Nanobody edits against an InsO family transposase

The target is a transposase InsO family protein from an unclassified Streptomyces, possibly a single domain of it.

Target sequence: MRITGIEGRHLRRRKRTTVPDRIASPAPDLVQRVFHAGDLDEKWCGDITYVQVGGSWMYLACVLDICSRRVLGWSMASHMRTELVIDALNMAVATRGGSVTGVIFHADRGAQYTAAMFAQVCDGYGIRRSMGRVGSSYDNALAESFWQGLKRETMYQRLFTTMRQARLEIFQWLTYYNVRRRHSALNYLSPVEFEQQHLSAAKLAIAA

Starting nanobody, numbered sequentially along the chain: EVQLVESGGGLVQAGGSLRLSCVASGISISGNLTAWYRQPPGNERDWVATIADGETEYADSVKGRFTVSRDNAKNTLYLQMNSLEPEDTATYYCWDDYKGIWGQGTLVTVSS

The predicted pose of the binder on its target:
């Protein structure tokens, strides 16, 4: 029995553009028991959410530093192909100056994060993948709180009407989140303020 | 094919001014969200300023000293930097939200 629906509601058009779903070897859960990170660029987490825009969907992938809660990179697209998460990861690496060898990147086992192409990009950066439904309760709460804040503060009263509007408002919120939004978990600093304080403390320690 | 090319960097003394340009080719930046970032030597790439649809935003460290603008007819993003401080020393990158593309950067050195 075979499904030959013309609809995209299913596995579409098995064309070469739908990229063979070659899944990378399963990554271990490297975040066990270490539910926080003591330094920047020890552990990142990646996640995807859906954003309604008019009668369509936009997909947003983000990469966060678990230590500082800073959003290091994001990507917005009308598709959920693996490139979505690769683009967010590439932005995160650029944010950190291009050298991130040894970072643990944690995500759920979604198709985008288990794809061989994503694994190859991680390998090229020296990033170690960590996969699990739950890396730790802290990581899950961080992602949930982040998405809830974004959605409540950008589209609480009304939905976005165009992709351009959605992109602009989400970018503005992400910048606000990084630079100004205070977090009790960061001793009431914003993620960028926290990173600045963290880096200053590290410099003083080295100078001593 | 799509490129962003920054220019206008150089050596300037503290208190001085400099204007950076970012010329886009292969895309139109009109109506797009475009931004300036900077990467100080040995540090992370930090957000500096954003422009979209005539609205602008600035990092606190540059507010009042830097002005972002765009000339849609020339497909060019600008950053006017006044009252420069040594802490402004960095490679400056332009970024466009369409496909998340970056330029190659232009170095600004502010000497004391």
């Amino acid at each position: 029995m075979r499904i030959t629906g013309i609809e995209g509601r299913h596995l579409r058009r098995r064309k070469r553009t739908t990229v063979p779903d070659r899944i990378a070897s399963p990554a271990p859960d490297l975040v066990q028991r270490v539910f926080h990170a003591g330094d920047l660029d020890e552990k990142w987490c990646g996640d995807i959410t859906y954003v309604q825009v008019g009668g369509s969907w936009m997909y947003l992938a983000c990469v966060l530093d678990i230590c500082s809660r800073r959003v290091l990179g994001w990507s917005m697209a009308s598709h959920m192909r693996t490139e979505l998460v690769i683009d967010a990861l590439n932005m995160a690496v650029a944010t950190r100056g291009g050298s991130v060898t040894g970072v643990i990147f944690h995500a759920d086992r979604g198709a985008q994060y288990t794809a061989a192409m994503f694994a190859q990009v991680c390998d090229g950066y020296g990033i170690r993948r960590s996969m699990g439904r739950v890396g730790s309760s802290y990581d899950n709460a961080l992602a949930e709180s982040f998405w809830q804040g974004l959605k409540r503060e950008t589209m609480y009263q009304r939905l976005f009407t165009t992709m351009r509007q959605a992109r602009l408002e989400i970018f503005q919120w992400l910048t606000y989140y990084n630079v100004r939004r205070r977090h009790s978990a960061l001793n009431y600093l914003s993620p960028v303020e926290f990173e600045q304080q963290h880096l200053s403390a590290a410099k003083l320690a080295i100078a001593a | 094919e799509v490129q962003l090319v920054e220019s206008g960097g150089g050596l300037v003394q503290a208190g001085g001014s400099l204007r950076l340009s970012c010329v886009a080719s292969g895309i139109s930046i009109s109506g797009n969200l475009t931004a300036w970032y900077r990467q100080p030597p040995g540090n992370e790439r930090d957000w500096v300023a954003t422009i979209a649809d005539g609205e602008t935003e600035y990092a606190d460290s540059v507010k009042g000293r830097f002005t972002v603008s765009r000339d849609n007819a020339k497909n060019t993003l600008y950053l006017q930097m006044n009252s420069l401080e040594p802490e402004d020393t960095a490679t400056y990158y332009c970024w466009d939200d369409y496909k998340g593309i970056w330029g190659q950067g232009t170095l600004v050195t502010v000497s004391s």

Every structure and binding outcome here is a computed prediction, not a measurement.

The first mutant combines Ser28→Asp and Asp97→Asn, and the predicted call is worse. The binder's Ser28, in CDR1, has no lasting contact with the target, whereas Asp97, in CDR3, lies against target Arg167 and forms a salt bridge with it. The mutant cannot be placed reliably. Losing that charge pair is a plausible cause, though the edits are not separated.

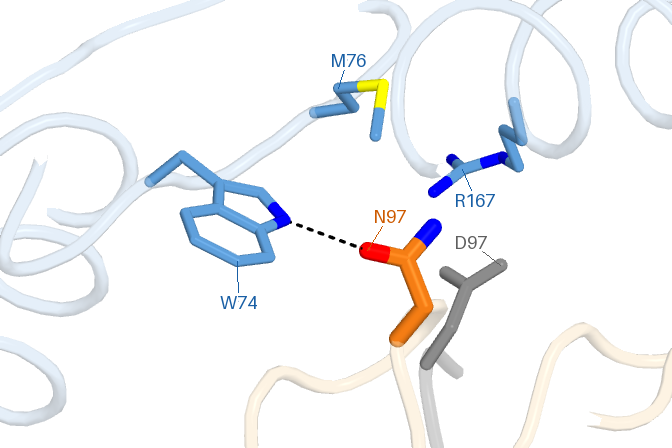
Asp97→Asn near target Trp74, Met76 and Arg167, with the old side chain gray, the new one orange and target residues blue. The close-ups each come from a single predicted structure, whose polar contacts are dashed; the text goes by what most predictions agree on, which may be fewer bonds.

The predicted effect of Glu57→Asn on binding is neutral. Both side chains at this CDR2 position only graze target Gln172, so the charge seems to matter little. The starting design remains the running best.

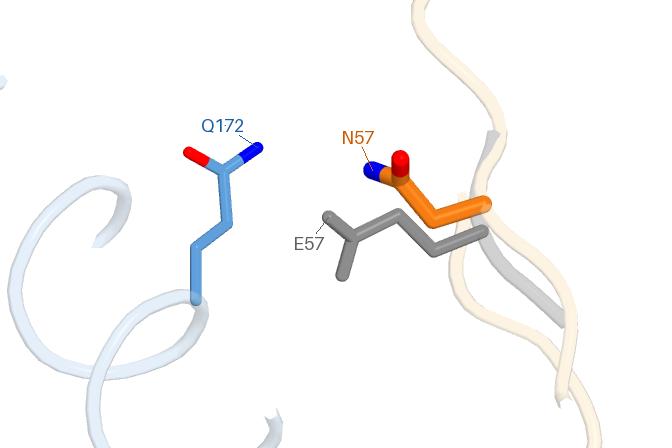
Glu57→Asn beside target Gln172.

The Glu55→Pro mutant is predicted to be a stronger binder than the running best. Glu55 brushes target Gln172 and the proline holds no contact, so the interface does not explain the gain. Proline may stiffen the CDR2 turn. The edit is carried forward.

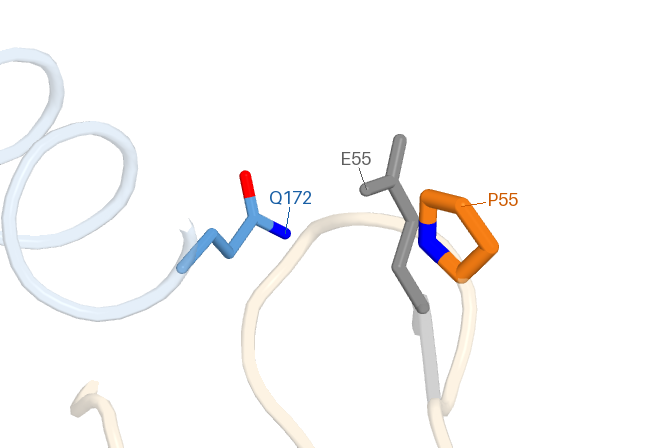
Glu55→Pro near target Gln172.

With Leu33→Ile and Trp95→Ile, predicted binding appears greatly diminished. Leu33 in CDR1 rests on target Leu168 and Phe171, and Trp95 in CDR3 on Met91 and Phe171. The mutant has no dependable pose. Both replacements are hydrophobic, so this patch probably needs a particular shape as well, although either edit could be responsible.

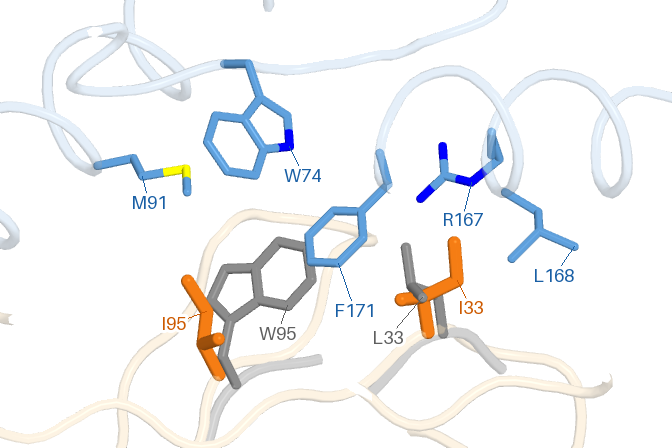
Leu33→Ile and Trp95→Ile with target Trp74, Met91, Arg167, Leu168 and Phe171.

Built from the running best, the mutant with Thr34→Leu and Asp97→Asn is predicted to be much the weaker binder. Thr34 in CDR1 makes no consistent target contact, while Asp97 again gives up the charge that pairs with target Arg167. No convincing complex emerges. Two setbacks now share Asn97, which makes it the suspect.

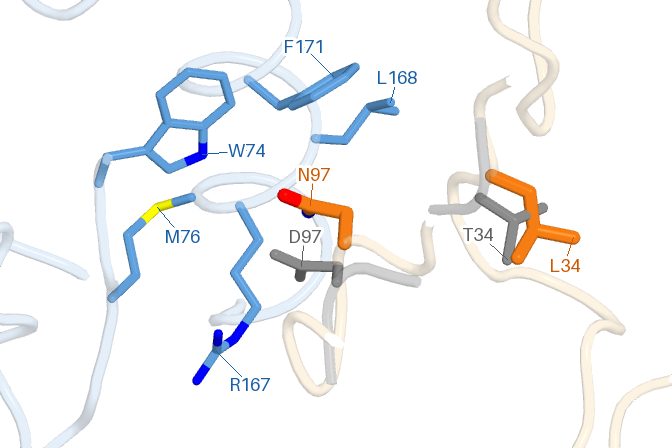
Asp97→Asn and Thr34→Leu with target Trp74, Met76, Arg167, Leu168 and Phe171.

For Leu33→Glu alone, the predicted call is far worse. The leucine covers target Leu168 and Phe171, and with glutamate the pose becomes uncertain. A carboxylate is costly to bury against such side chains, and the nearby target Arg167 apparently does not compensate.

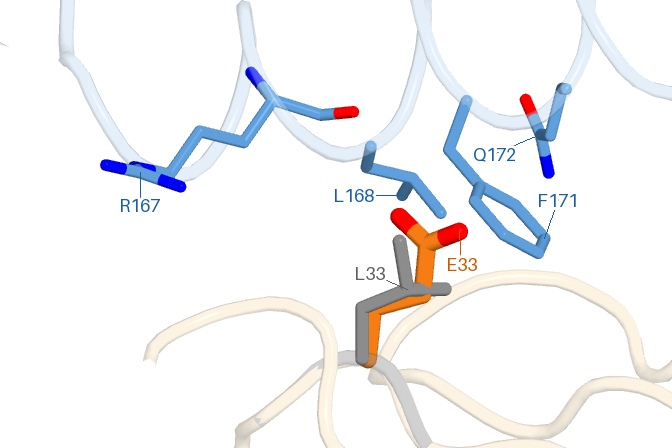
Leu33→Glu laid onto the earlier design's pose, with target Arg167, Leu168, Phe171 and Gln172.

The predicted effect of Ala52→Leu with Glu57→Asp is detrimental. In CDR2, Ala52 touches target Leu168, and leucine extends the contact to Arg164. Meanwhile Glu57, which in the running best lies against target Gln172 and hydrogen bonds to it, becomes an aspartate that no longer holds it. That loss may outweigh the added packing, and neither edit is kept.

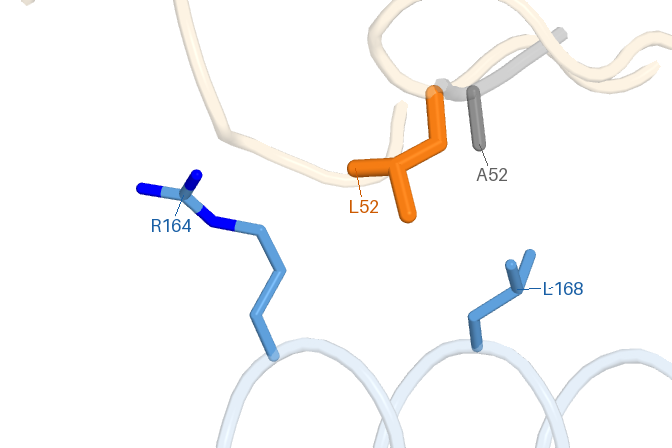
Ala52→Leu against target Arg164 and Leu168.

The Gly100→Ala mutant is expected to bind more strongly than the running best. The CDR3 glycine has no stable contact, whereas alanine settles against Asp87 on a target helix. The methyl group probably fills a small gap and may also steady the loop. Ala100 is retained.

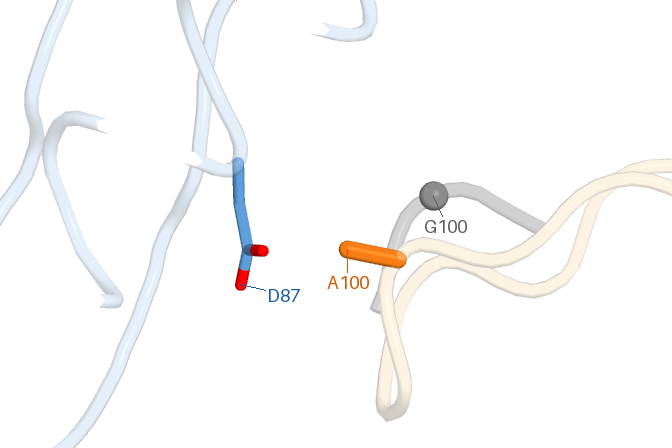
Gly100→Ala against target Asp87.

In the presence of Glu57→Gln and Tyr98→Asp, modelled binding appears enhanced. Gln57 firms up a glancing contact with target Gln172. In CDR3, Tyr98 only skims target Arg167, but Asp98 sits against it and forms a salt bridge. Elsewhere, the binder's Leu33 reaches Arg167, its Asp53 pairs with target Arg164, and its Asp97 hydrogen bonds to target Trp74. Acidic side chains suit this arginine-bearing helix, but the credit belongs to the two edits together, and both are carried forward.

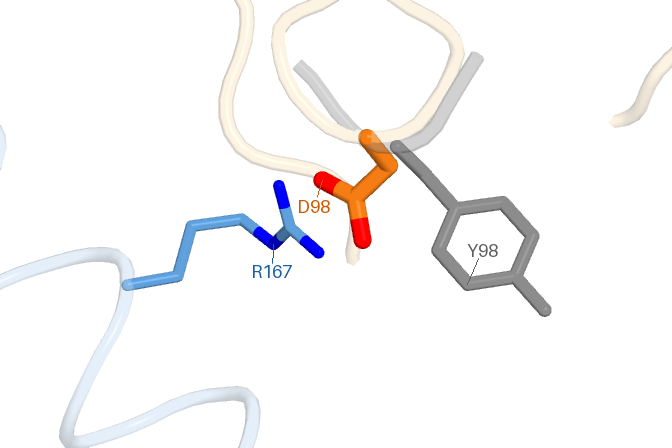
Tyr98→Asp beside target Arg167.

Made from that running best, the mutant with Gly31→Ala and Ala100→Phe is predicted to be the weaker binder by a wide margin. Gly31 in CDR1 hydrogen bonds through its backbone to target Arg164, and Ala100 sits against target Asp87. The new model gives no trustworthy placement. A side chain at 31 could distort the backbone, or the ring at 100 could be too large.

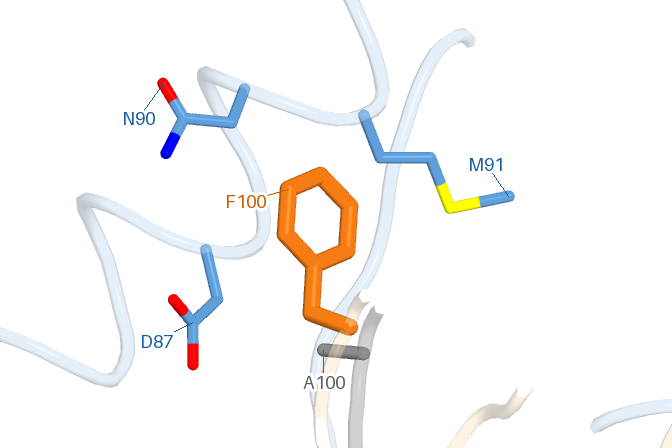
Ala100→Phe near target Asp87, Asn90 and Met91.

For Thr34→Leu with Ala52→Leu, the predicted call is better. Position 34 has no regular target contact either way, so any contribution is presumably indirect. Ala52 by now only grazes target Leu168, while Leu52 packs against both Leu168 and Arg164, plausibly filling space along the helix. Both edits are kept. Their success together points to Asn97 and Asp57 as the liabilities in their earlier pairings, although the background has changed.

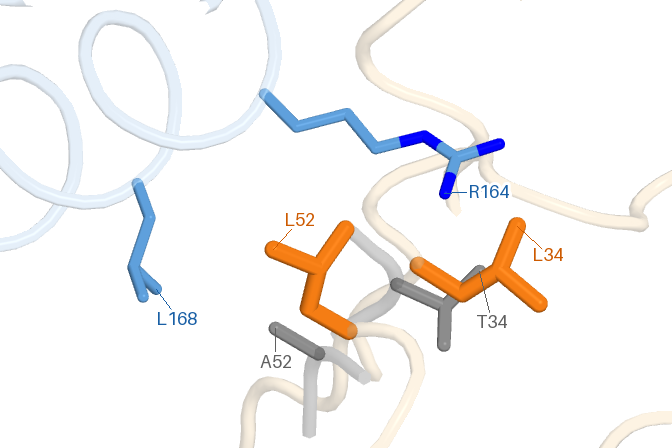
Ala52→Leu and Thr34→Leu, with target Arg164 and Leu168.

The predicted effect of Asp98→Leu is strongly detrimental. The salt bridge to target Arg167 disappears, and leucine hardly reaches that residue. The binder's Asp97 also loses target Trp74 and Phe171, and its framework Arg45 stops packing against target Thr95. A hydrophobic side chain here seems to unsettle more than its own contact.

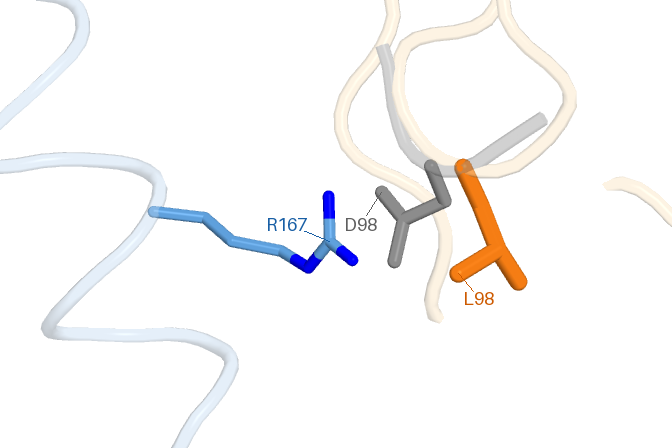
Asp98→Leu near target Arg167.

The Asp98→Asn mutant is about the same as the running best in predicted binding. Asparagine loses the salt bridge but stays against target Arg167. The charge therefore looks dispensable, and leucine's problem is more likely the loss of a compact polar group. Asp98 stays in the running best.

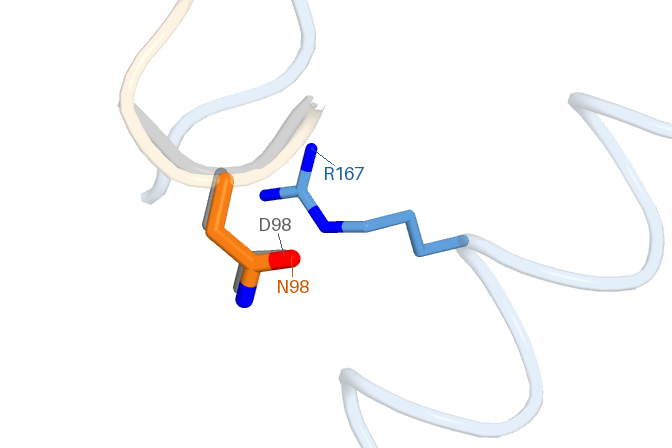
Asp98→Asn beside target Arg167.

With Leu33→Gly and Pro55→Ala, predicted binding appears sharply diminished. Leu33 spans target Arg167, Leu168 and Phe171, while glycine only brushes the last two. Pro55 has come to rest on Leu168, a contact alanine lacks. The binder seems to shift: its Tyr37 and Trp47 leave Phe171 and its Asp53 loses Arg164, while Trp47, Leu52 and Tyr58 gain contacts with target Val179, Gln172 and Arg180, respectively. These apparently cannot replace the hydrophobic packing the two edits remove.

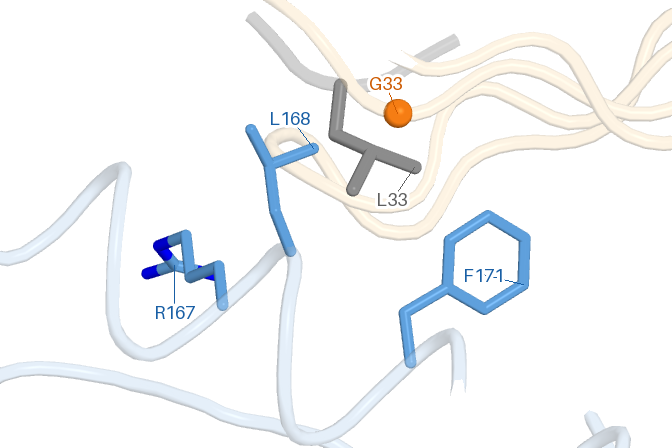
Leu33→Gly with target Arg167, Leu168 and Phe171.

The mutant with Gly31→Gln and Ala100→Asn, also built from the running best, is expected to be by far the weaker binder. It alters the residues that meet target Arg164 and Asp87, and no reliable pose is found. Enlarging both positions has now gone badly with nonpolar and polar side chains alike, suggesting a limit on size or backbone geometry at one or both.

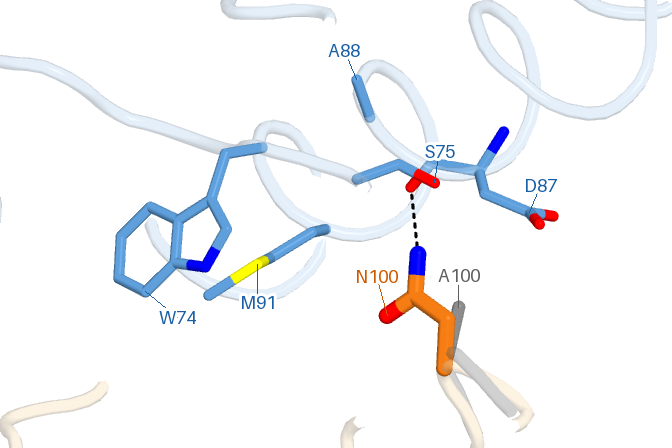
Ala100→Asn near target Trp74, Ser75, Asp87, Ala88 and Met91.

For Gln57→Lys with Asp98→Tyr, the predicted call is far worse. The old side chains lie against target Gln172 and Arg167, respectively, and the mutant has no well-defined placement. Earlier designs accommodate Tyr98, so its return may not be the whole story. Lysine may be unwelcome beside a helix that already carries arginines, but neither edit is isolated here.

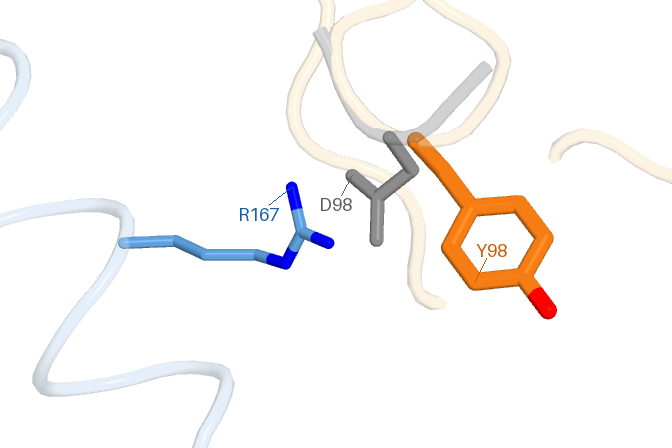
Asp98→Tyr near target Arg167.

The predicted effect of Leu33→Phe is severely detrimental. Leucine fits against target Arg167, Leu168 and Phe171, whereas phenylalanine leaves the complex without a credible pose. The rigid ring is probably too bulky. Together with the other replacements at 33, this suggests a site that selects for both hydrophobicity and shape.

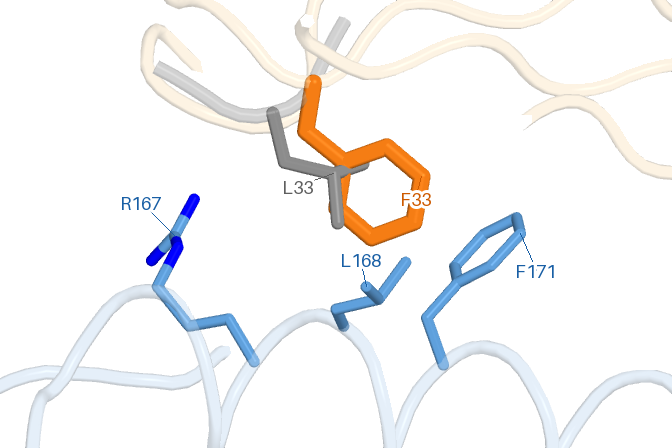
Leu33→Phe with target Arg167, Leu168 and Phe171.

The best design overall carries Thr34→Leu, Ala52→Leu, Glu55→Pro, Glu57→Gln, Tyr98→Asp and Gly100→Ala. It is predicted to bind far better than the start, with a confidently modelled interface.

Final sequence: EVQLVESGGGLVQAGGSLRLSCVASGISISGNLLAWYRQPPGNERDWVATILDGPTQYADSVKGRFTVSRDNAKNTLYLQMNSLEPEDTATYYCWDDDKAIWGQGTLVTVSS

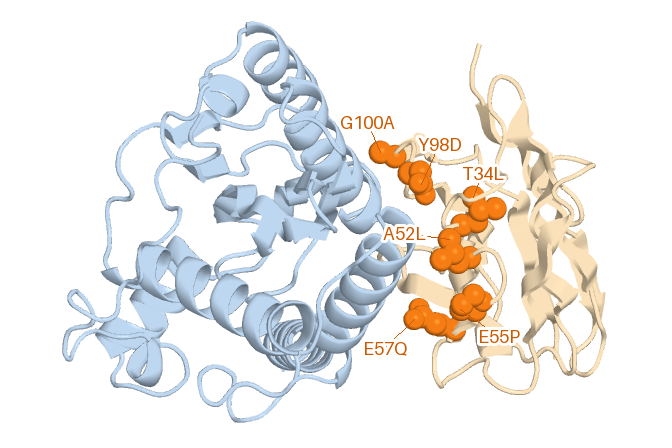
The whole final complex, with the target pale blue, the binder pale orange and the side chains that differ from the start as orange spheres.

The predictions favor a binder that fits closely along the target helix bearing Arg164, Arg167, Leu168, Phe171 and Gln172. They favor leucine at binder position 33 at the center, with Leu52 and Pro55 also covering Leu168. Around that patch they favor polar partners: Asp53 and the Gly31 backbone for Arg164, Asp97 and either aspartate or asparagine at 98 for Arg167, and Gln57 for Gln172.

On the target's other contacted helix, a small Ala100 suits Asp87, and Trp95 covers Met91. The framework contributes too, though no edit tests it: binder Tyr37 and Trp47 meet Phe171, Arg45 and Trp102 meet Ala94, and Glu44 and Asp60 form salt bridges with Arg96 and Arg180.

The predictions argue most clearly against glutamate or phenylalanine at 33 and leucine at 98. On the less certain evidence of paired edits, they also discourage shrinking or reshaping Leu33, neutralizing Asp97, replacing Trp95, putting aspartate or lysine at 57, and enlarging Gly31 and Ala100 together.